# An antibody Fv against a helical DUF2383 protein

The site on this DUF2383 domain-containing protein from Methanosarcina posed a problem of mixed chemistry. Its helices put leucines such as L20 and L23 right beside the carboxylates of E22, D24, E26 and D27. A binder had to cover the hydrocarbon without stranding those charges away from water.

Target sequence: MTEDMDRIALEGQIKNIQTLIELDEEDIKGYTEDLATQNITEGPHYDETMEIIREKKIHLGELYKKLEILKDETLSSKERILRSLRVC

Starting Fv: VH: EVQLVESGGGLVQPGGSLRLSCVASGLRYPSPPMSWVRQAPGKGLEWVSAITGVTGKAYYSDSVKGRFTISRDSSMNTLYLQMDSLRVEDTAVYFCARNVHFVRPGRSTSGYFFDYWGQGTLVTVSS VL: QSVVTQPPSVSAAPGQKVTISCSGGSFNILFNSVSWYQQLPGTAPKLLIYDDDERPSGIPDRFSGSKSGTSATLDITGLQTGDEADYYCGTGPNGGTLGVFGGGTKLTVL

All structures were models, and every effect on binding was predicted by evaluating them, with nothing measured. A script chose the swaps, making each mutant from the running best. Binder residues carry VH or VL, bare residues belong to the target, and numbering is sequential along each chain.

## CDR-H3 and the light-chain loops

Against the starting design, VH H101→W/VL F27→I/VL F31→P was predicted to lose on binding. The tryptophan kept the histidine's packing on L20, L23 and D24 and reached H59, but gave up the hydrogen bond to D24. The isoleucine still touched A9 and added a backbone bond to Q13, while the proline retained Q13 and let go of A9, I81 and L85. Either loss could have mattered.

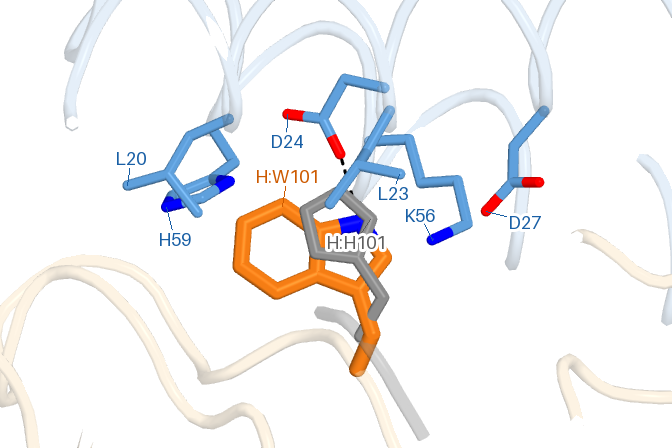
VH H101→W near L20, L23, D24 and H59, with the old side chain gray, the new one orange and target residues blue. Dashes in these pictures mark polar contacts in a single prediction; the description keeps to bonds found in a majority of the models.

VH V103→A left predicted binding flat, and the starting design stayed. The valine had only grazed H59, whereas the alanine packed against it, and VH P105 slipped off E55. The branched side chain seemed dispensable here.

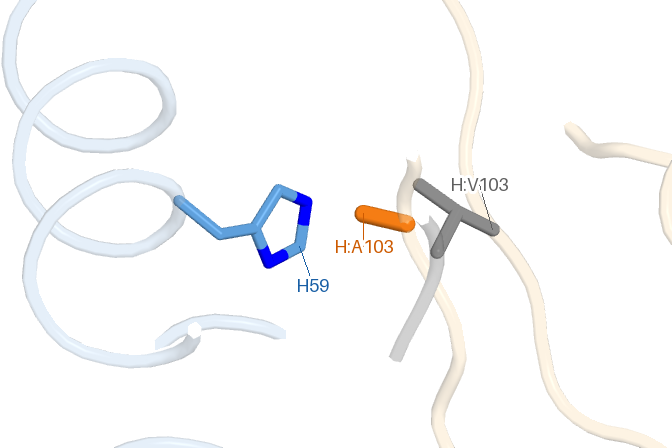
VH V103→A beside H59.

For VH T55→S/VL P93→L/VL L98→D, the prediction was much weaker binding. VH T55 had hydrogen-bonded to E26, VL P93 had rested on T19 and L20, and VL L98 had brushed T19. The mutant could not be placed reliably on the target, so there were no new contacts to interpret.

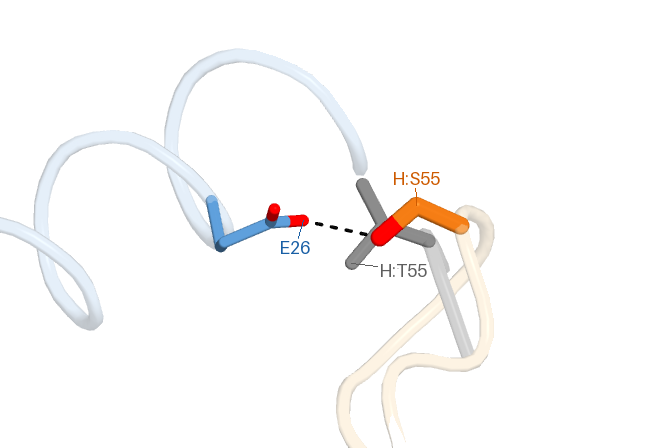
VH T55→S near E26.

With VH S110→V, the modelled affinity fell. Valine packed on L20 as well as H59, but could not make the serine's hydrogen bond to H59, and VH P105 again left E55. The hydroxyl was apparently worth more than extra nonpolar surface.

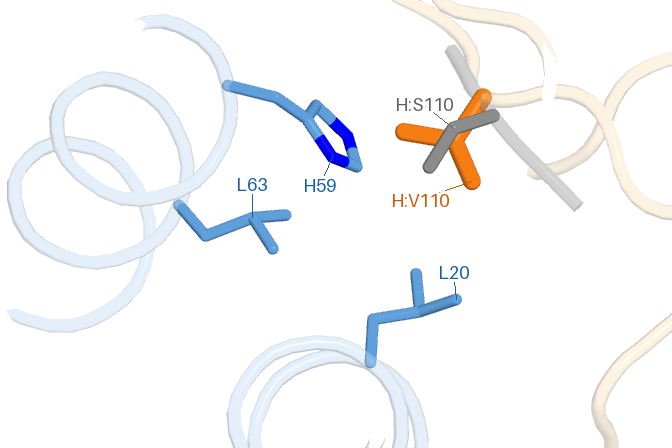
VH S110→V among L20, H59 and L63.

Against the running best, VH P105→L/VL F31→Q came out as a predicted tie and was not kept. Leucine covered E55 and I58 just as proline had. Glutamine traded the phenylalanine's patch of A9, Q13, I81 and L85 for I17, and VH P30 came off Y31. The contacts did not explain why this cost so little.

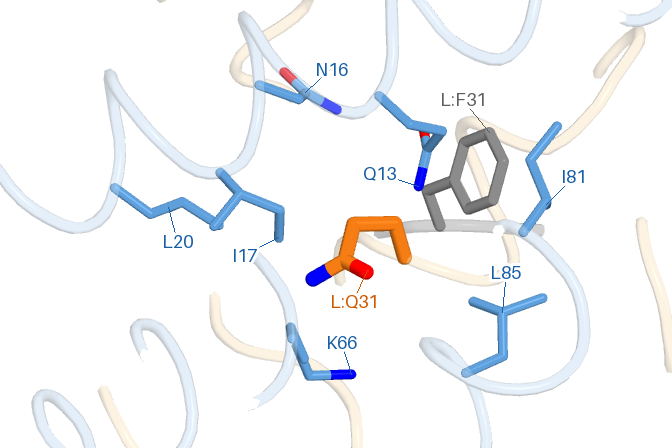
VL F31→Q near Q13, I17, I81 and L85.

VH S108→F brought predicted binding down. The ring found I17, L63 and K66, but the backbone hydrogen bond to K66 disappeared. Since a side-chain swap leaves the backbone groups intact, the ring's bulk had probably pushed the loop out of position.

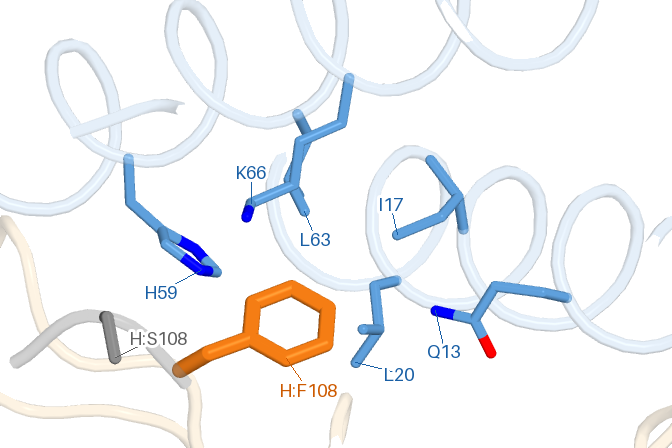
VH S108→F near I17, L63 and K66, with the old binder laid onto the new pose.

## CDR-H1, CDR-H2 and their neighbours

The computed verdict on VH P30→E/VL P93→A was a severe weakening. The VH proline had lain against Y31 and D34, the VL proline against T19 and L20, and without them no trustworthy pose emerged. A glutamate beside D34 might have been repelled, and alanine offered less cover for L20, but the two effects could not be separated.

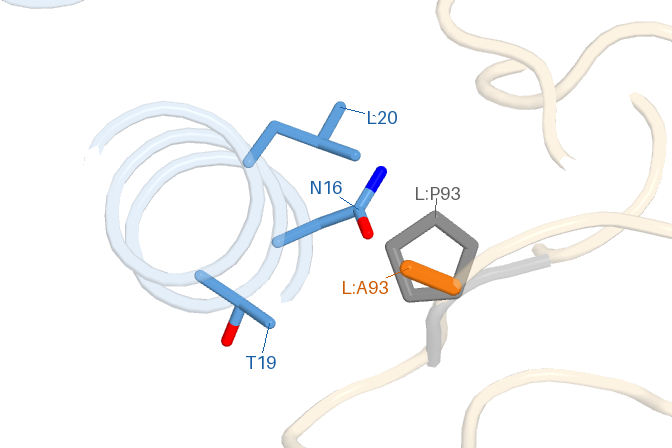
VL P93→A near N16, T19 and L20.

With VH P30→S/VH F102→P, the predicted affinity rose, and this mutant became the running best. In place of the proline's packing on Y31 and D34, serine hydrogen-bonded to D34 through both backbone and side chain. That made chemical sense, as proline has neither an amide hydrogen nor a hydroxyl to offer a carboxylate. VH 102 went from grazing K56 to no steady contact, and VH P105 lost E55. The new proline may still have helped by stiffening CDR-H3, so the credit belonged to the pair.

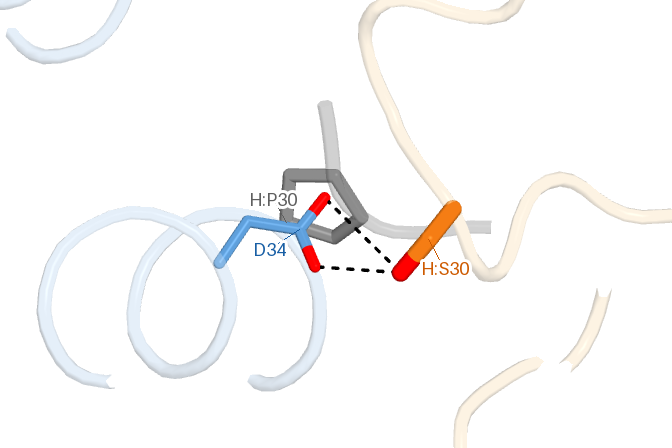
VH P30→S beside D34, with the old binder laid onto the new pose.

Against the new running best, VH T55→S alone was predicted to tie, so threonine stayed. Serine gave up the packing and backbone bond to E26, but kept a side-chain hydrogen bond to it and added another to K29. This swap was therefore unlikely to have caused the earlier collapse by itself.

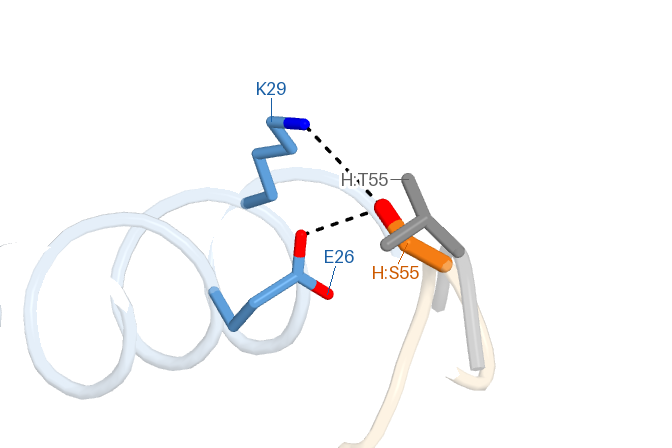
VH T55→S with E26 and K29.

VH V103→H/VL F31→N lowered predicted binding. In the running best, VH V103 now packed on E55, K56 and H59, and the larger histidine kept only E55. The asparagine kept Q13 but lost I81 and L85. Since glutamine had been tolerated at VL 31 in another mutant, that loss was not clearly the cause.

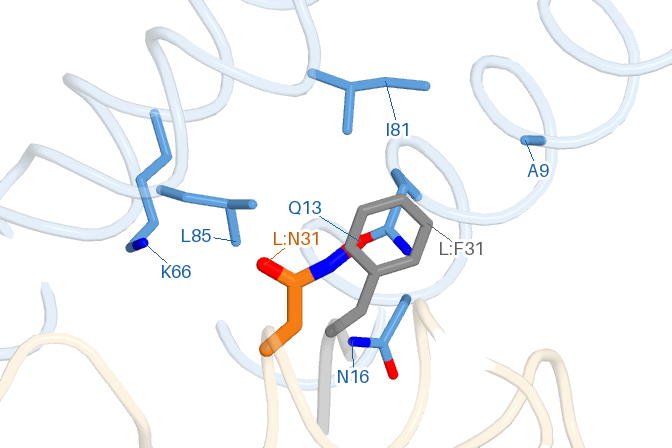
VL F31→N near Q13, I81 and L85.

For VH T55→S/VH F113→N, the models called binding weaker. Serine still touched E26 but no longer hydrogen-bonded to it, and neither residue at VH 113 had a steady target contact. The pose shifted: VH Y29 moved from Y31 to P44, VH S30 traded its side-chain bond to D34 for one to T49 and touched Y31, and VH H101 lost a backbone bond to K56. Because VH T55→S had been neutral alone, I suspected that VH F113 supported the loops from within the Fv.

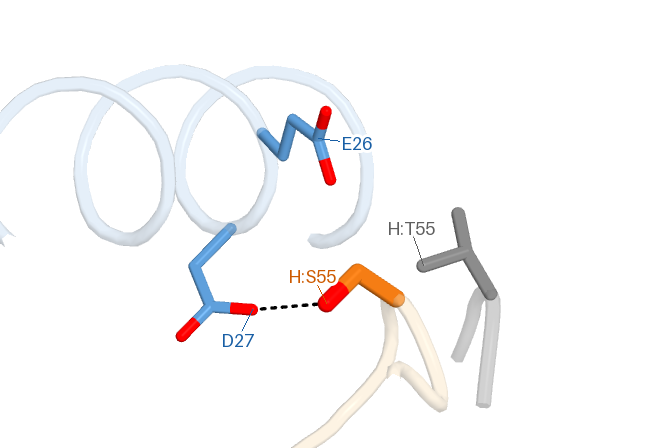
VH T55→S near E26 and D27, with the old binder laid onto the new pose.

## The L85 patch and the N16 helix

With VH Y59→F/VH S108→N/VL F31→L, the expected affinity dropped. Removing the tyrosine hydroxyl removed the hydrogen bond to E22 and left the ring hardly in contact. Asparagine preserved the serine's bonds to K66 and the L85 backbone, while leucine held Q13 and L85 but missed I81. The lost partner for E22 was a plausible cause, though it was not tested alone.

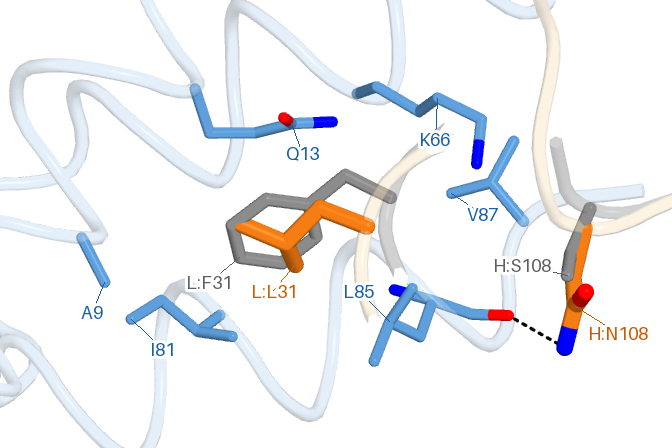
VL F31→L and VH S108→N near Q13, K66, I81 and L85.

Against the running best, VH V103→T/VL L30→F was a predicted loss. Threonine kept K56 but not E55 or H59, and phenylalanine simply took over the leucine's contact with L85. VH P105 gained packing on E55 and I58, and VH G106 a backbone bond to E62, evidently without compensating. A polar group may have suited VH 103 poorly, as the histidine mutant had also suggested.

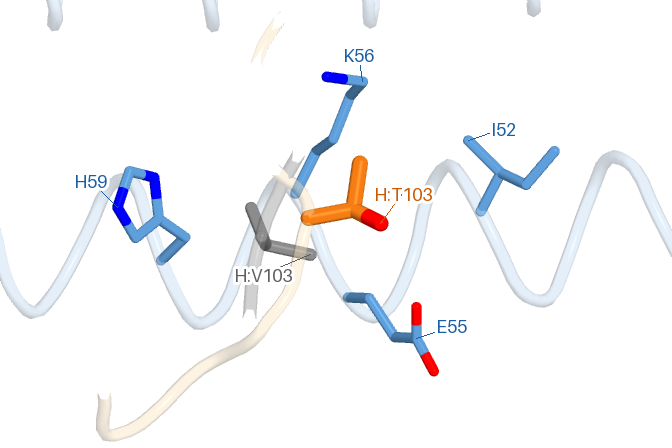
VH V103→T near E55, K56 and H59.

VH V103→A/VL P93→L/VL N94→Y raised predicted binding and was carried forward. Alanine kept E55 and H59, releasing K56. Leucine retained the proline's backbone bond to N16 and its packing on T19 and L20, and also packed on N16. The tyrosine made a backbone bond to N16, which the asparagine had only skimmed. Elsewhere, VH H101 gained a hydrogen bond to D27 and VL L98 settled on T19.

The alanine had been neutral alone in the starting design, so a closer fit of CDR-L3 seemed the likelier source of the gain. VL P93→L had also been in the earlier collapse, which now cast suspicion on its companion, VL L98→D.

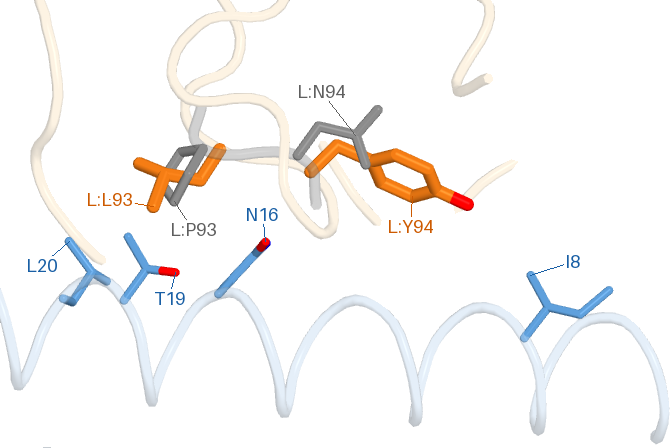
VL P93→L and VL N94→Y near N16, T19 and L20.

The prediction for VH G106→S/VL F27→Y/VL Y94→M was a steep drop in binding. The glycine had grazed C88, and serine made no lasting contact. Tyrosine kept A9 and I81 but exchanged M1 for packing and a hydrogen bond with D6. Methionine lost the backbone bond to N16 and lay on L23 instead, while VL L98 left T19 and VH P105 touched I58. A displaced CDR-L3, or the loss of glycine's flexibility in CDR-H3, could have been responsible.

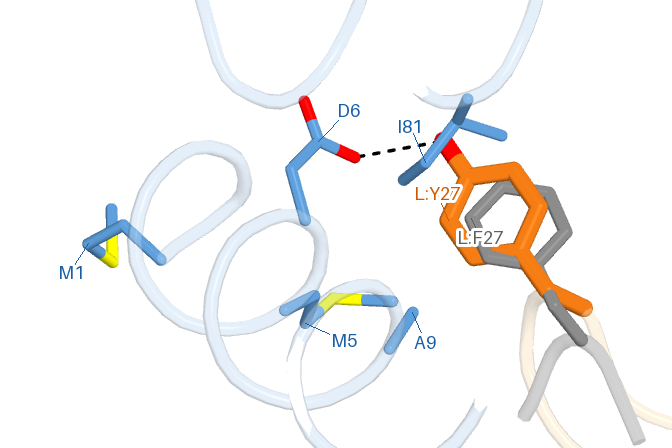
VL F27→Y near M1, D6, A9 and I81.

## Around L23 and D27

With VH P33→L, the computed affinity rose, giving a new running best. Proline had scarcely reached D27, whereas leucine packed on L23, which VH Y112 ceased to touch. This swap came alone, so the gain was its own, probably because an aliphatic side chain fitted well against the target's leucine.

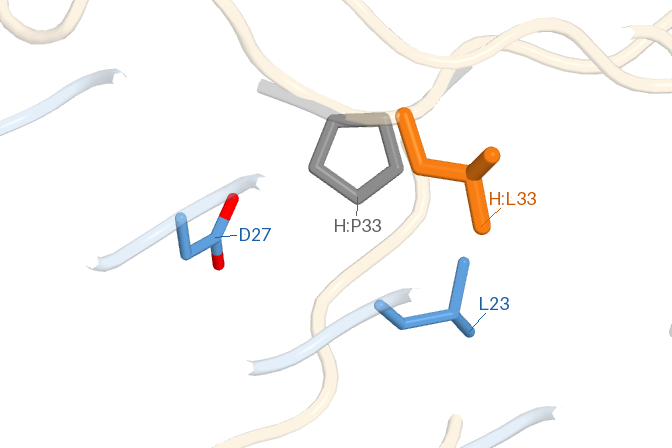
VH P33→L with L23 and D27.

Against that running best, VH Y29→L/VH S31→T/VL L98→V was predicted to lose heavily. The tyrosine had hydrogen-bonded to D27 and packed on D27, G30 and Y31, while leucine held nothing steadily. Threonine touched Y31 where serine had grazed D27 and G30, and valine barely reached T19. VL G96 gained a backbone bond to N16, but VH S30 lost its backbone bond to D34, and VH H101 its bond to D24 and packing on D27. Removing the tyrosine may have loosened this whole acidic stretch, although no mutant isolated it.

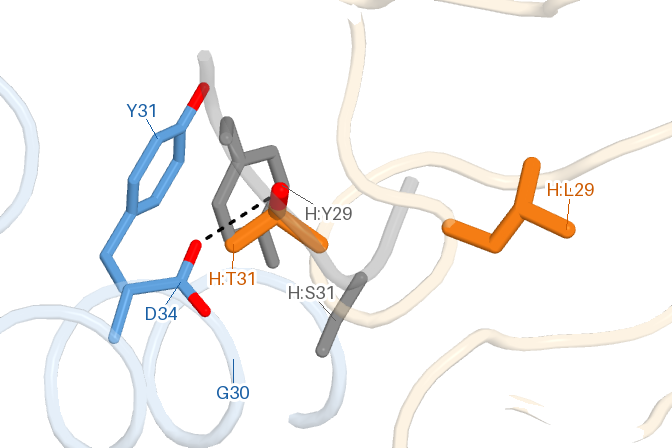
VH Y29→L and VH S31→T near G30, Y31 and D34, with the old binder laid onto the new pose.

## What the target asked of a binder

The best design carried VH P30→S/VH P33→L/VH F102→P/VH V103→A/VL P93→L/VL N94→Y. It had a confidently modelled interface and was predicted to bind far better than the starting Fv.

Final Fv: VH: EVQLVESGGGLVQPGGSLRLSCVASGLRYSSPLMSWVRQAPGKGLEWVSAITGVTGKAYYSDSVKGRFTISRDSSMNTLYLQMDSLRVEDTAVYFCARNVHPARPGRSTSGYFFDYWGQGTLVTVSS VL: QSVVTQPPSVSAAPGQKVTISCSGGSFNILFNSVSWYQQLPGTAPKLLIYDDDERPSGIPDRFSGSKSGTSATLDITGLQTGDEADYYCGTGLYGGTLGVFGGGTKLTVL

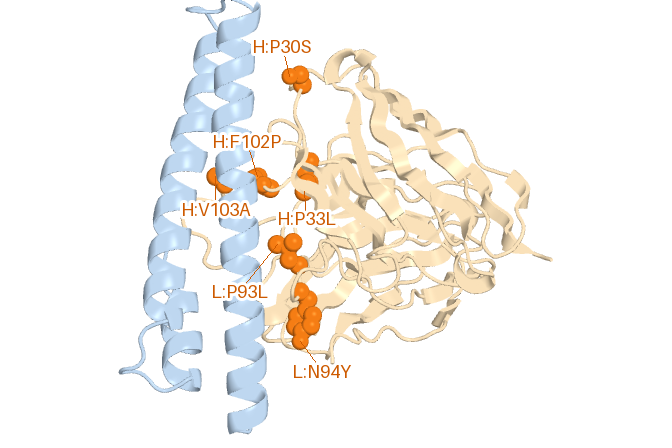
The final complex, with the target pale blue, the binder pale orange and side chains that differ from the start as orange spheres.

The predictions favored polar partners along the acidic helix: VH S30 for D34, VH Y29 and VH H101 for D27, VH H101 again for D24, threonine or serine at VH 55 for E26, and VH Y59 plus a salt bridge from VH K57 for E22. In CDR-H3 they favored small residues, with serine at VH 110 for H59, serine at VH 108 near K66, and alanine or valine at VH 103.

Hydrocarbon was favored where it met hydrocarbon, with VH L33 on L23, VL L93 on T19 and L20, and VL L98 on T19, while the CDR-L3 backbone held N16. VL F27, VL L30 and VL F31 covered the patch around A9, I81 and L85, though the need for a ring at VL 31 remained uncertain.

The clearest things to avoid were valine at VH 110 and phenylalanine at VH 108, each of which bought packing at the price of a hydrogen bond. On the weaker evidence of combined swaps, the predictions also disfavored removing partners of the target's carboxylates, introducing acids at VH 30 or VL 98, and disturbing loop residues such as VH G106 and VH F113.